Swapping residues in a minibinder against 5-formyltetrahydrofolate cyclo-ligase

The target is 5-formyltetrahydrofolate cyclo-ligase from Lachnospiraceae, possibly just one domain of it. The site is mostly loops, with a hydrophobic patch, exposed backbone and charged residues of both signs.

Target sequence: MSPGRREELSREMAGLLFSCPLYINAKKVFCYVSFRDEAETFHILEESLRRGKRTAVPKVLGKREMEFYYIQNLDQLTPGTFGIPEPAGPPAEEAVPDEDTLIIMPGAAFDCRGNRLGYGGGYYDTYLSRFPLCRRAALCFPEQLIPSVPAEPSDIPAEIIITGKEIIECLPDCQKIR

The starting 76-residue binder: MPLVFRLGGPLSDYSDEELERNIRRYRRVARRNGLDLVIRDLSGRILIRNPPEDMSARERRERFGDDVEIVVVRRR

Every structure and outcome here is a computed prediction, not a lab result.

At the start, binder F5 rests on target A108, A109 and L117. The loop after it follows the target's backbone at Y119, and the binder's first helix lies across target L117 and P150.

The first variant, R6K, G8R, S15D and R32A, versus the starting design: predicted stronger. In the binder's loop, R8 keeps glycine's backbone hydrogen bond to target Y119, leans against that residue and adds a salt bridge to target E38. D15 pairs with target K63, and helix residue R25 gains contacts with target P150 and E152. These gains plausibly outweigh K6 losing target D37 and A32 losing target S148, though no swap is isolated. All four carry forward.

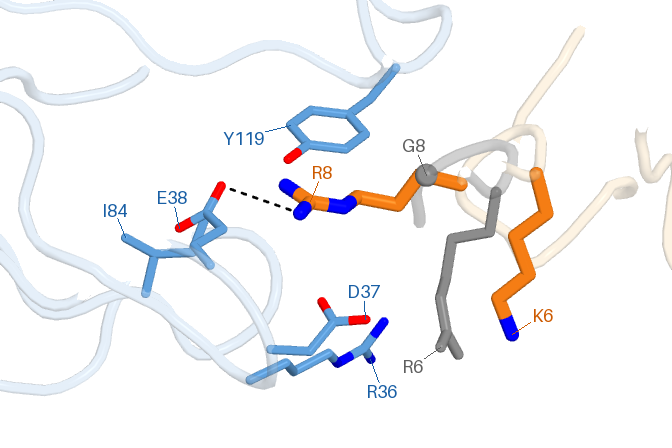
G8R and R6K near target D37, E38 and Y119, with old side chains gray, new ones orange and target residues blue. In every panel, a dashed line is a polar contact in that particular model; the text counts only contacts that most of the models share.

The D41S and S43D variant is predicted to engage the target about as strongly as the best design so far. Neither loop position makes a lasting contact before or after, and the swaps are not kept.

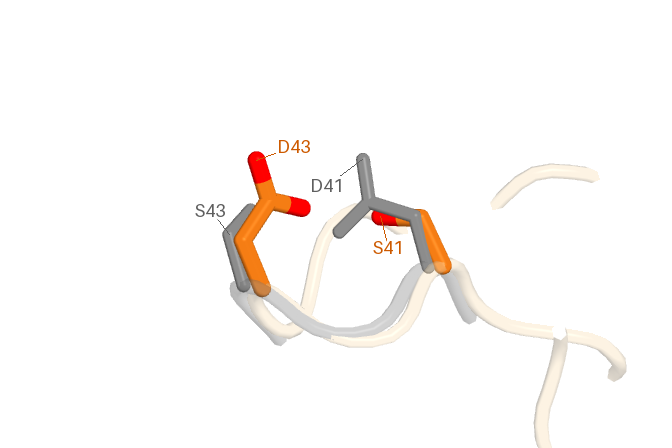
D41S and S43D, with no target residue near enough to draw.

The binder bearing F5M, L7I, R8K and Y14N is expected to stick far worse than the best design so far. M5 loses target A108 and L117, K8 lacks the bridge to target E38, and N14 gives up tyrosine's contacts with target Y119 and G120. I7 remains marginal. Weakening several loop anchors together probably explains the large drop.

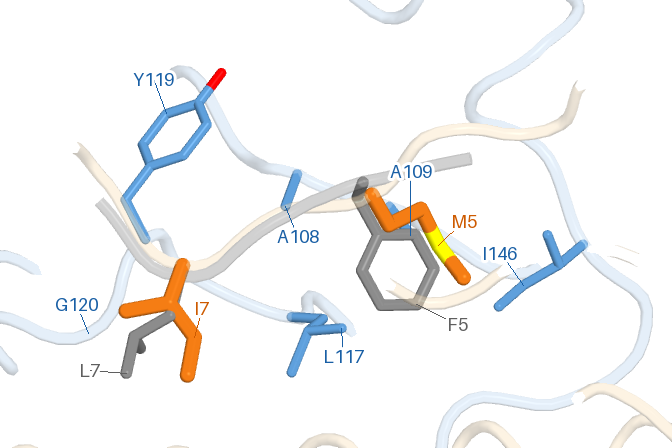
F5M and L7I beside target A108, A109, L117, Y119 and I146.

With Y14S and E18P, predicted binding is diminished. S14 no longer reaches the target, and P18 loses glutamate's salt bridges to target K63 and R64. Proline may also disturb the first helix, and binder R8 and D15 each lose a polar contact.

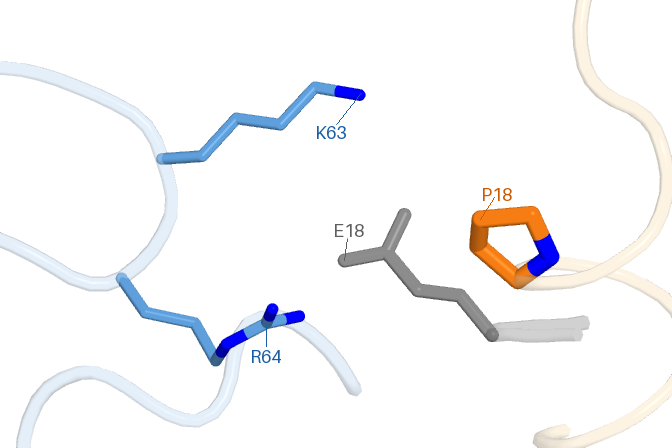
E18P beside target K63 and R64.

Introduce L7F and R8P and you get a large decline in modelled binding. F7 only grazes the target, as leucine does. P8 still lies against target Y119, but it has no charge for target E38 and no backbone NH to donate, and both polar links disappear. That makes proline the likelier culprit.

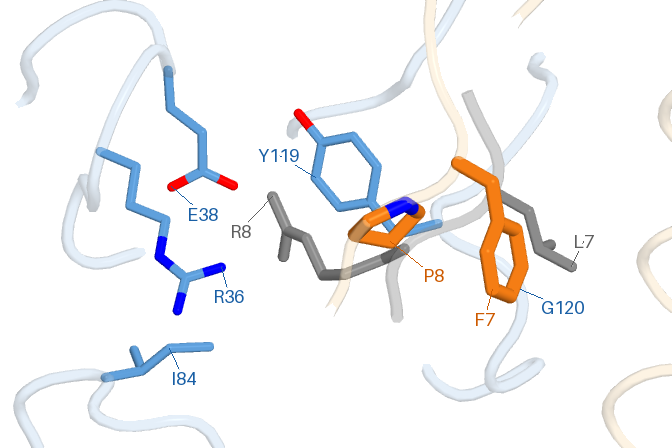
R8P and L7F near target E38, Y119 and G120.

L7F, R8E, D15S and E18D versus the best design so far: predicted weaker. E8 loses the backbone bond to target Y119 and the bridge to target E38, whose charge it now shares. S15 and the shorter D18 both stop pairing with target K63, although D18 holds target R64. F7 stays peripheral, so poorer charge matching is a reasonable reading.

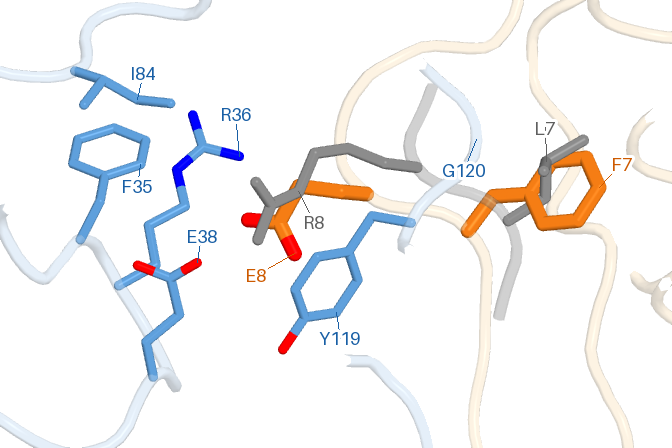
R8E and L7F near target F35, R36, E38 and Y119.

The Y14F and R25A variant is computed to engage the target less strongly than the best design so far. F14 stays against target G120 but loses the hydroxyl's bond to the backbone of target Y119. In the helix, A25 gives up much more: salt bridges to target E152 and D155, a hydrogen bond to target P150 and most contact with target L117.

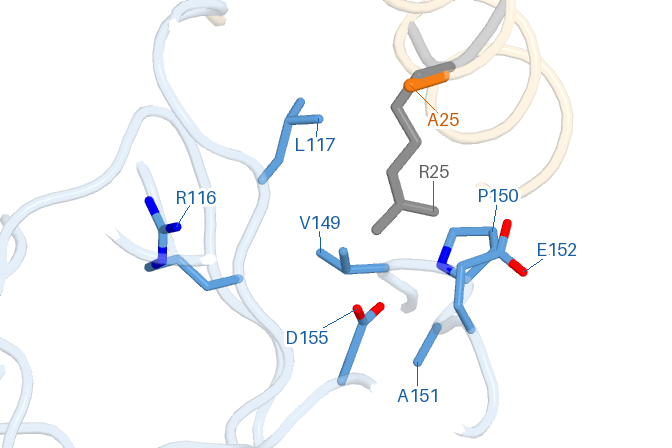
R25A facing target L117, P150, E152 and D155.

The binder bearing M1G and Y14F is predicted to stick better than the best design so far, and both swaps carry forward. Position 1 has no stable contact either way, while F14 again keeps target G120 and drops the hydrogen bond. The contacts don't explain the gain. Still, the hydroxyl looks dispensable, which points to R25A as the previous variant's problem.

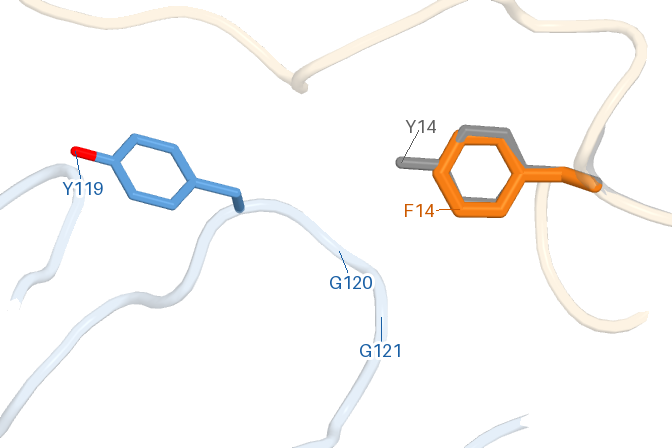
Y14F beside target Y119, G120 and G121.

With V4E and S56T, predicted binding is enhanced, and both are kept. E4 loses valine's faint contact with target E143 and I146, loop position 56 stays out of the interface, and binder F5 slips off target L117. Nothing in these contacts accounts for the improvement.

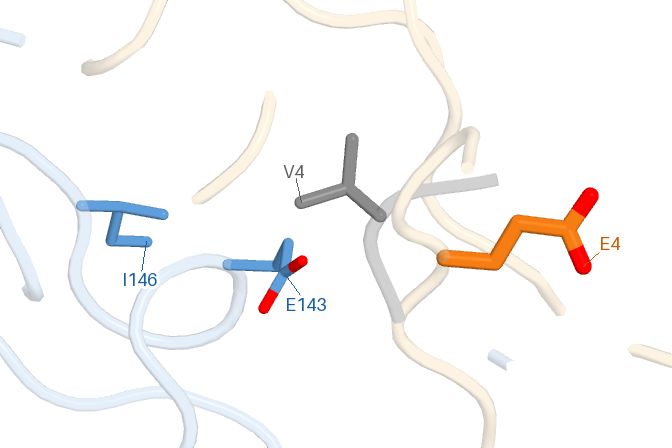
V4E near target E143 and I146.

Introduce F5L and E59D and you get essentially no shift in modelled binding, so neither is kept. L5 holds target A109 and trades target A108 and I146 for L117, suggesting that this patch accepts another hydrophobic shape. Position 59, in the second helix, makes no lasting contact.

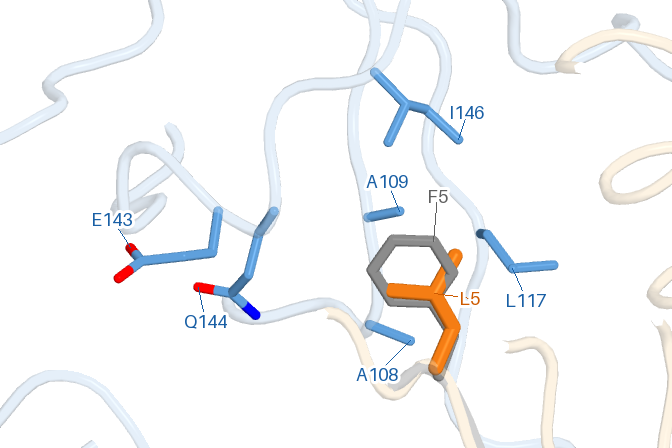
F5L among target A108, A109, L117 and I146.

F5Y and Y26F versus the best design so far: predicted weaker. Y5 keeps its packing and adds a hydrogen bond to the backbone of target E143. F26, in the first helix, stays on target L117 but loses its bond to the backbone of target G118. That bond may matter, or a hydroxyl may be costly in the hydrophobic patch; this pair cannot tell us which.

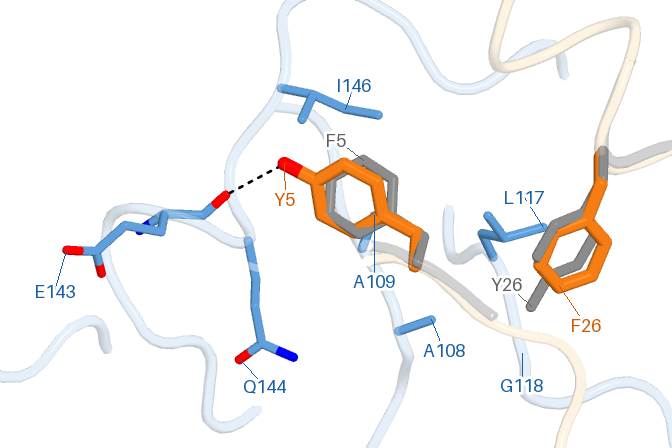
F5Y and Y26F near target A108, L117, G118 and E143.

The L7V and S12R variant is expected to engage the target about as strongly as the best design so far, which stays unchanged. Like leucine, V7 just brushes target Y119 and G120, and R12 in the same loop finds no steady partner.

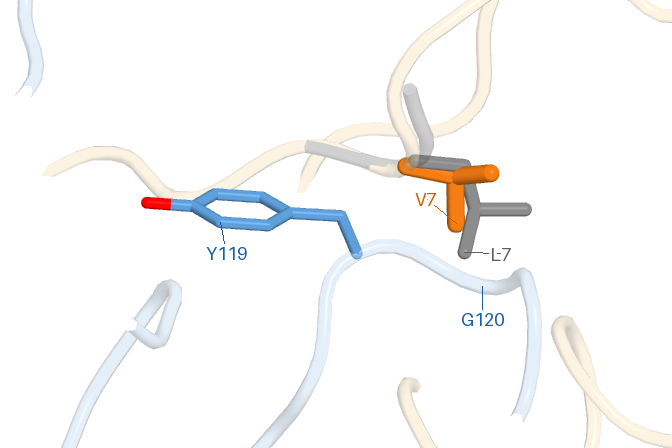
L7V beside target Y119 and G120.

The binder bearing L7V and R75K is predicted to stick about as well as the best design so far. V7 makes the same light contact, and loop position 75 keeps its charge without engaging the target. Neither swap is kept.

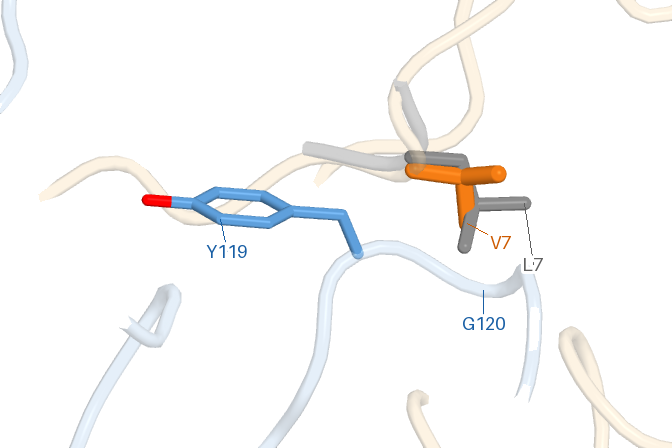
Target Y119 and G120 next to the L7V swap.

With L7V and E20D, computed binding is roughly preserved, and neither swap carries forward. V7 again only skims target Y119 and G120. Position 20, in the binder's first helix, stays acidic and has no lasting target contact before or after, which may be why the shorter side chain makes little difference.

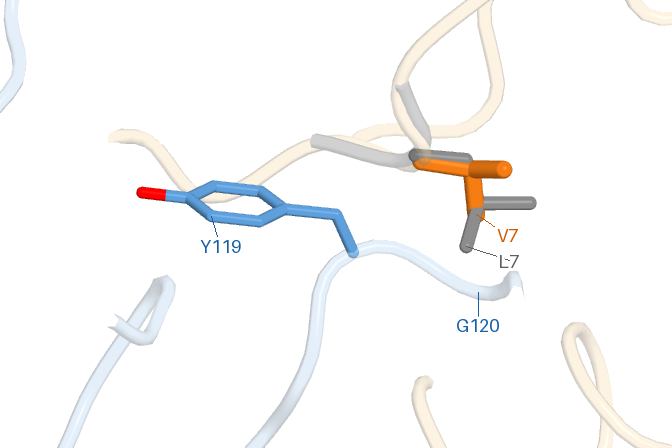
The L7V swap with target Y119 and G120.

Introduce L7V and R40L and you get a decline in predicted binding. V7 behaves as before, and strand position 40 has no stable target contact with either side chain. Since L7V appears in three neutral variants, R40L is the likelier cause, perhaps through the binder's own fold, but the contacts don't show why.

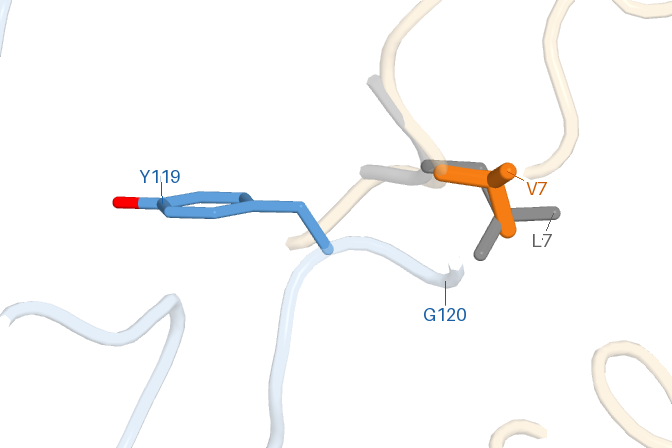
A close-up of L7V near target Y119 and G120.

The best design overall carries M1G, V4E, R6K, G8R, Y14F, S15D, R32A and S56T. It is predicted to bind far better than the start, with a confidently modelled interface.

Final sequence: GPLEFKLRGPLSDFDDEELERNIRRYRRVARANGLDLVIRDLSGRILIRNPPEDMTARERRERFGDDVEIVVVRRR

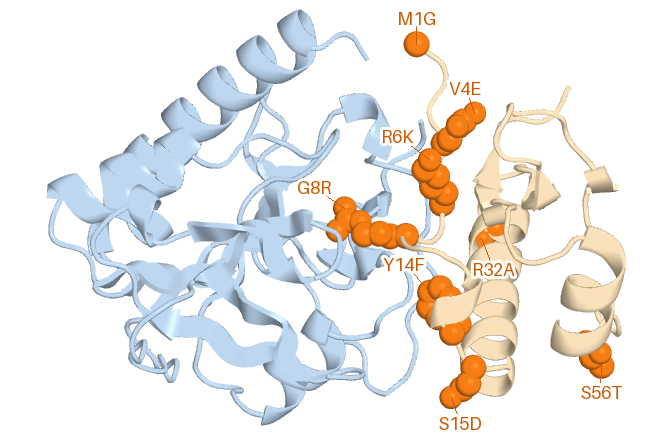
The final complex, with the target pale blue, the binder pale orange and side chains that differ from the start as orange spheres.

The predictions favor hydrophobic anchors surrounded by matched charges. In the binder's loop, that means phenylalanine or leucine at 5 for the patch around target A109, an aromatic ring at 14 against target G120, and arginine at 8 to reach target E38 while its backbone bonds to target Y119. Acids at binder 15 and 18 suit target K63. Along the helix, the predictions favor arginine at 25 for the target's acidic E152 and D155 region, and probably tyrosine at 26 for target L117 and G118. Binder N22 and N33 also bond to target backbone, though neither is varied.

The swaps to avoid, each seen only in combination, are proline or an acid at 8, proline at 18, small polar residues at 14, alanine at 25, F5Y together with Y26F, and probably leucine at 40, even though it lies outside the interface.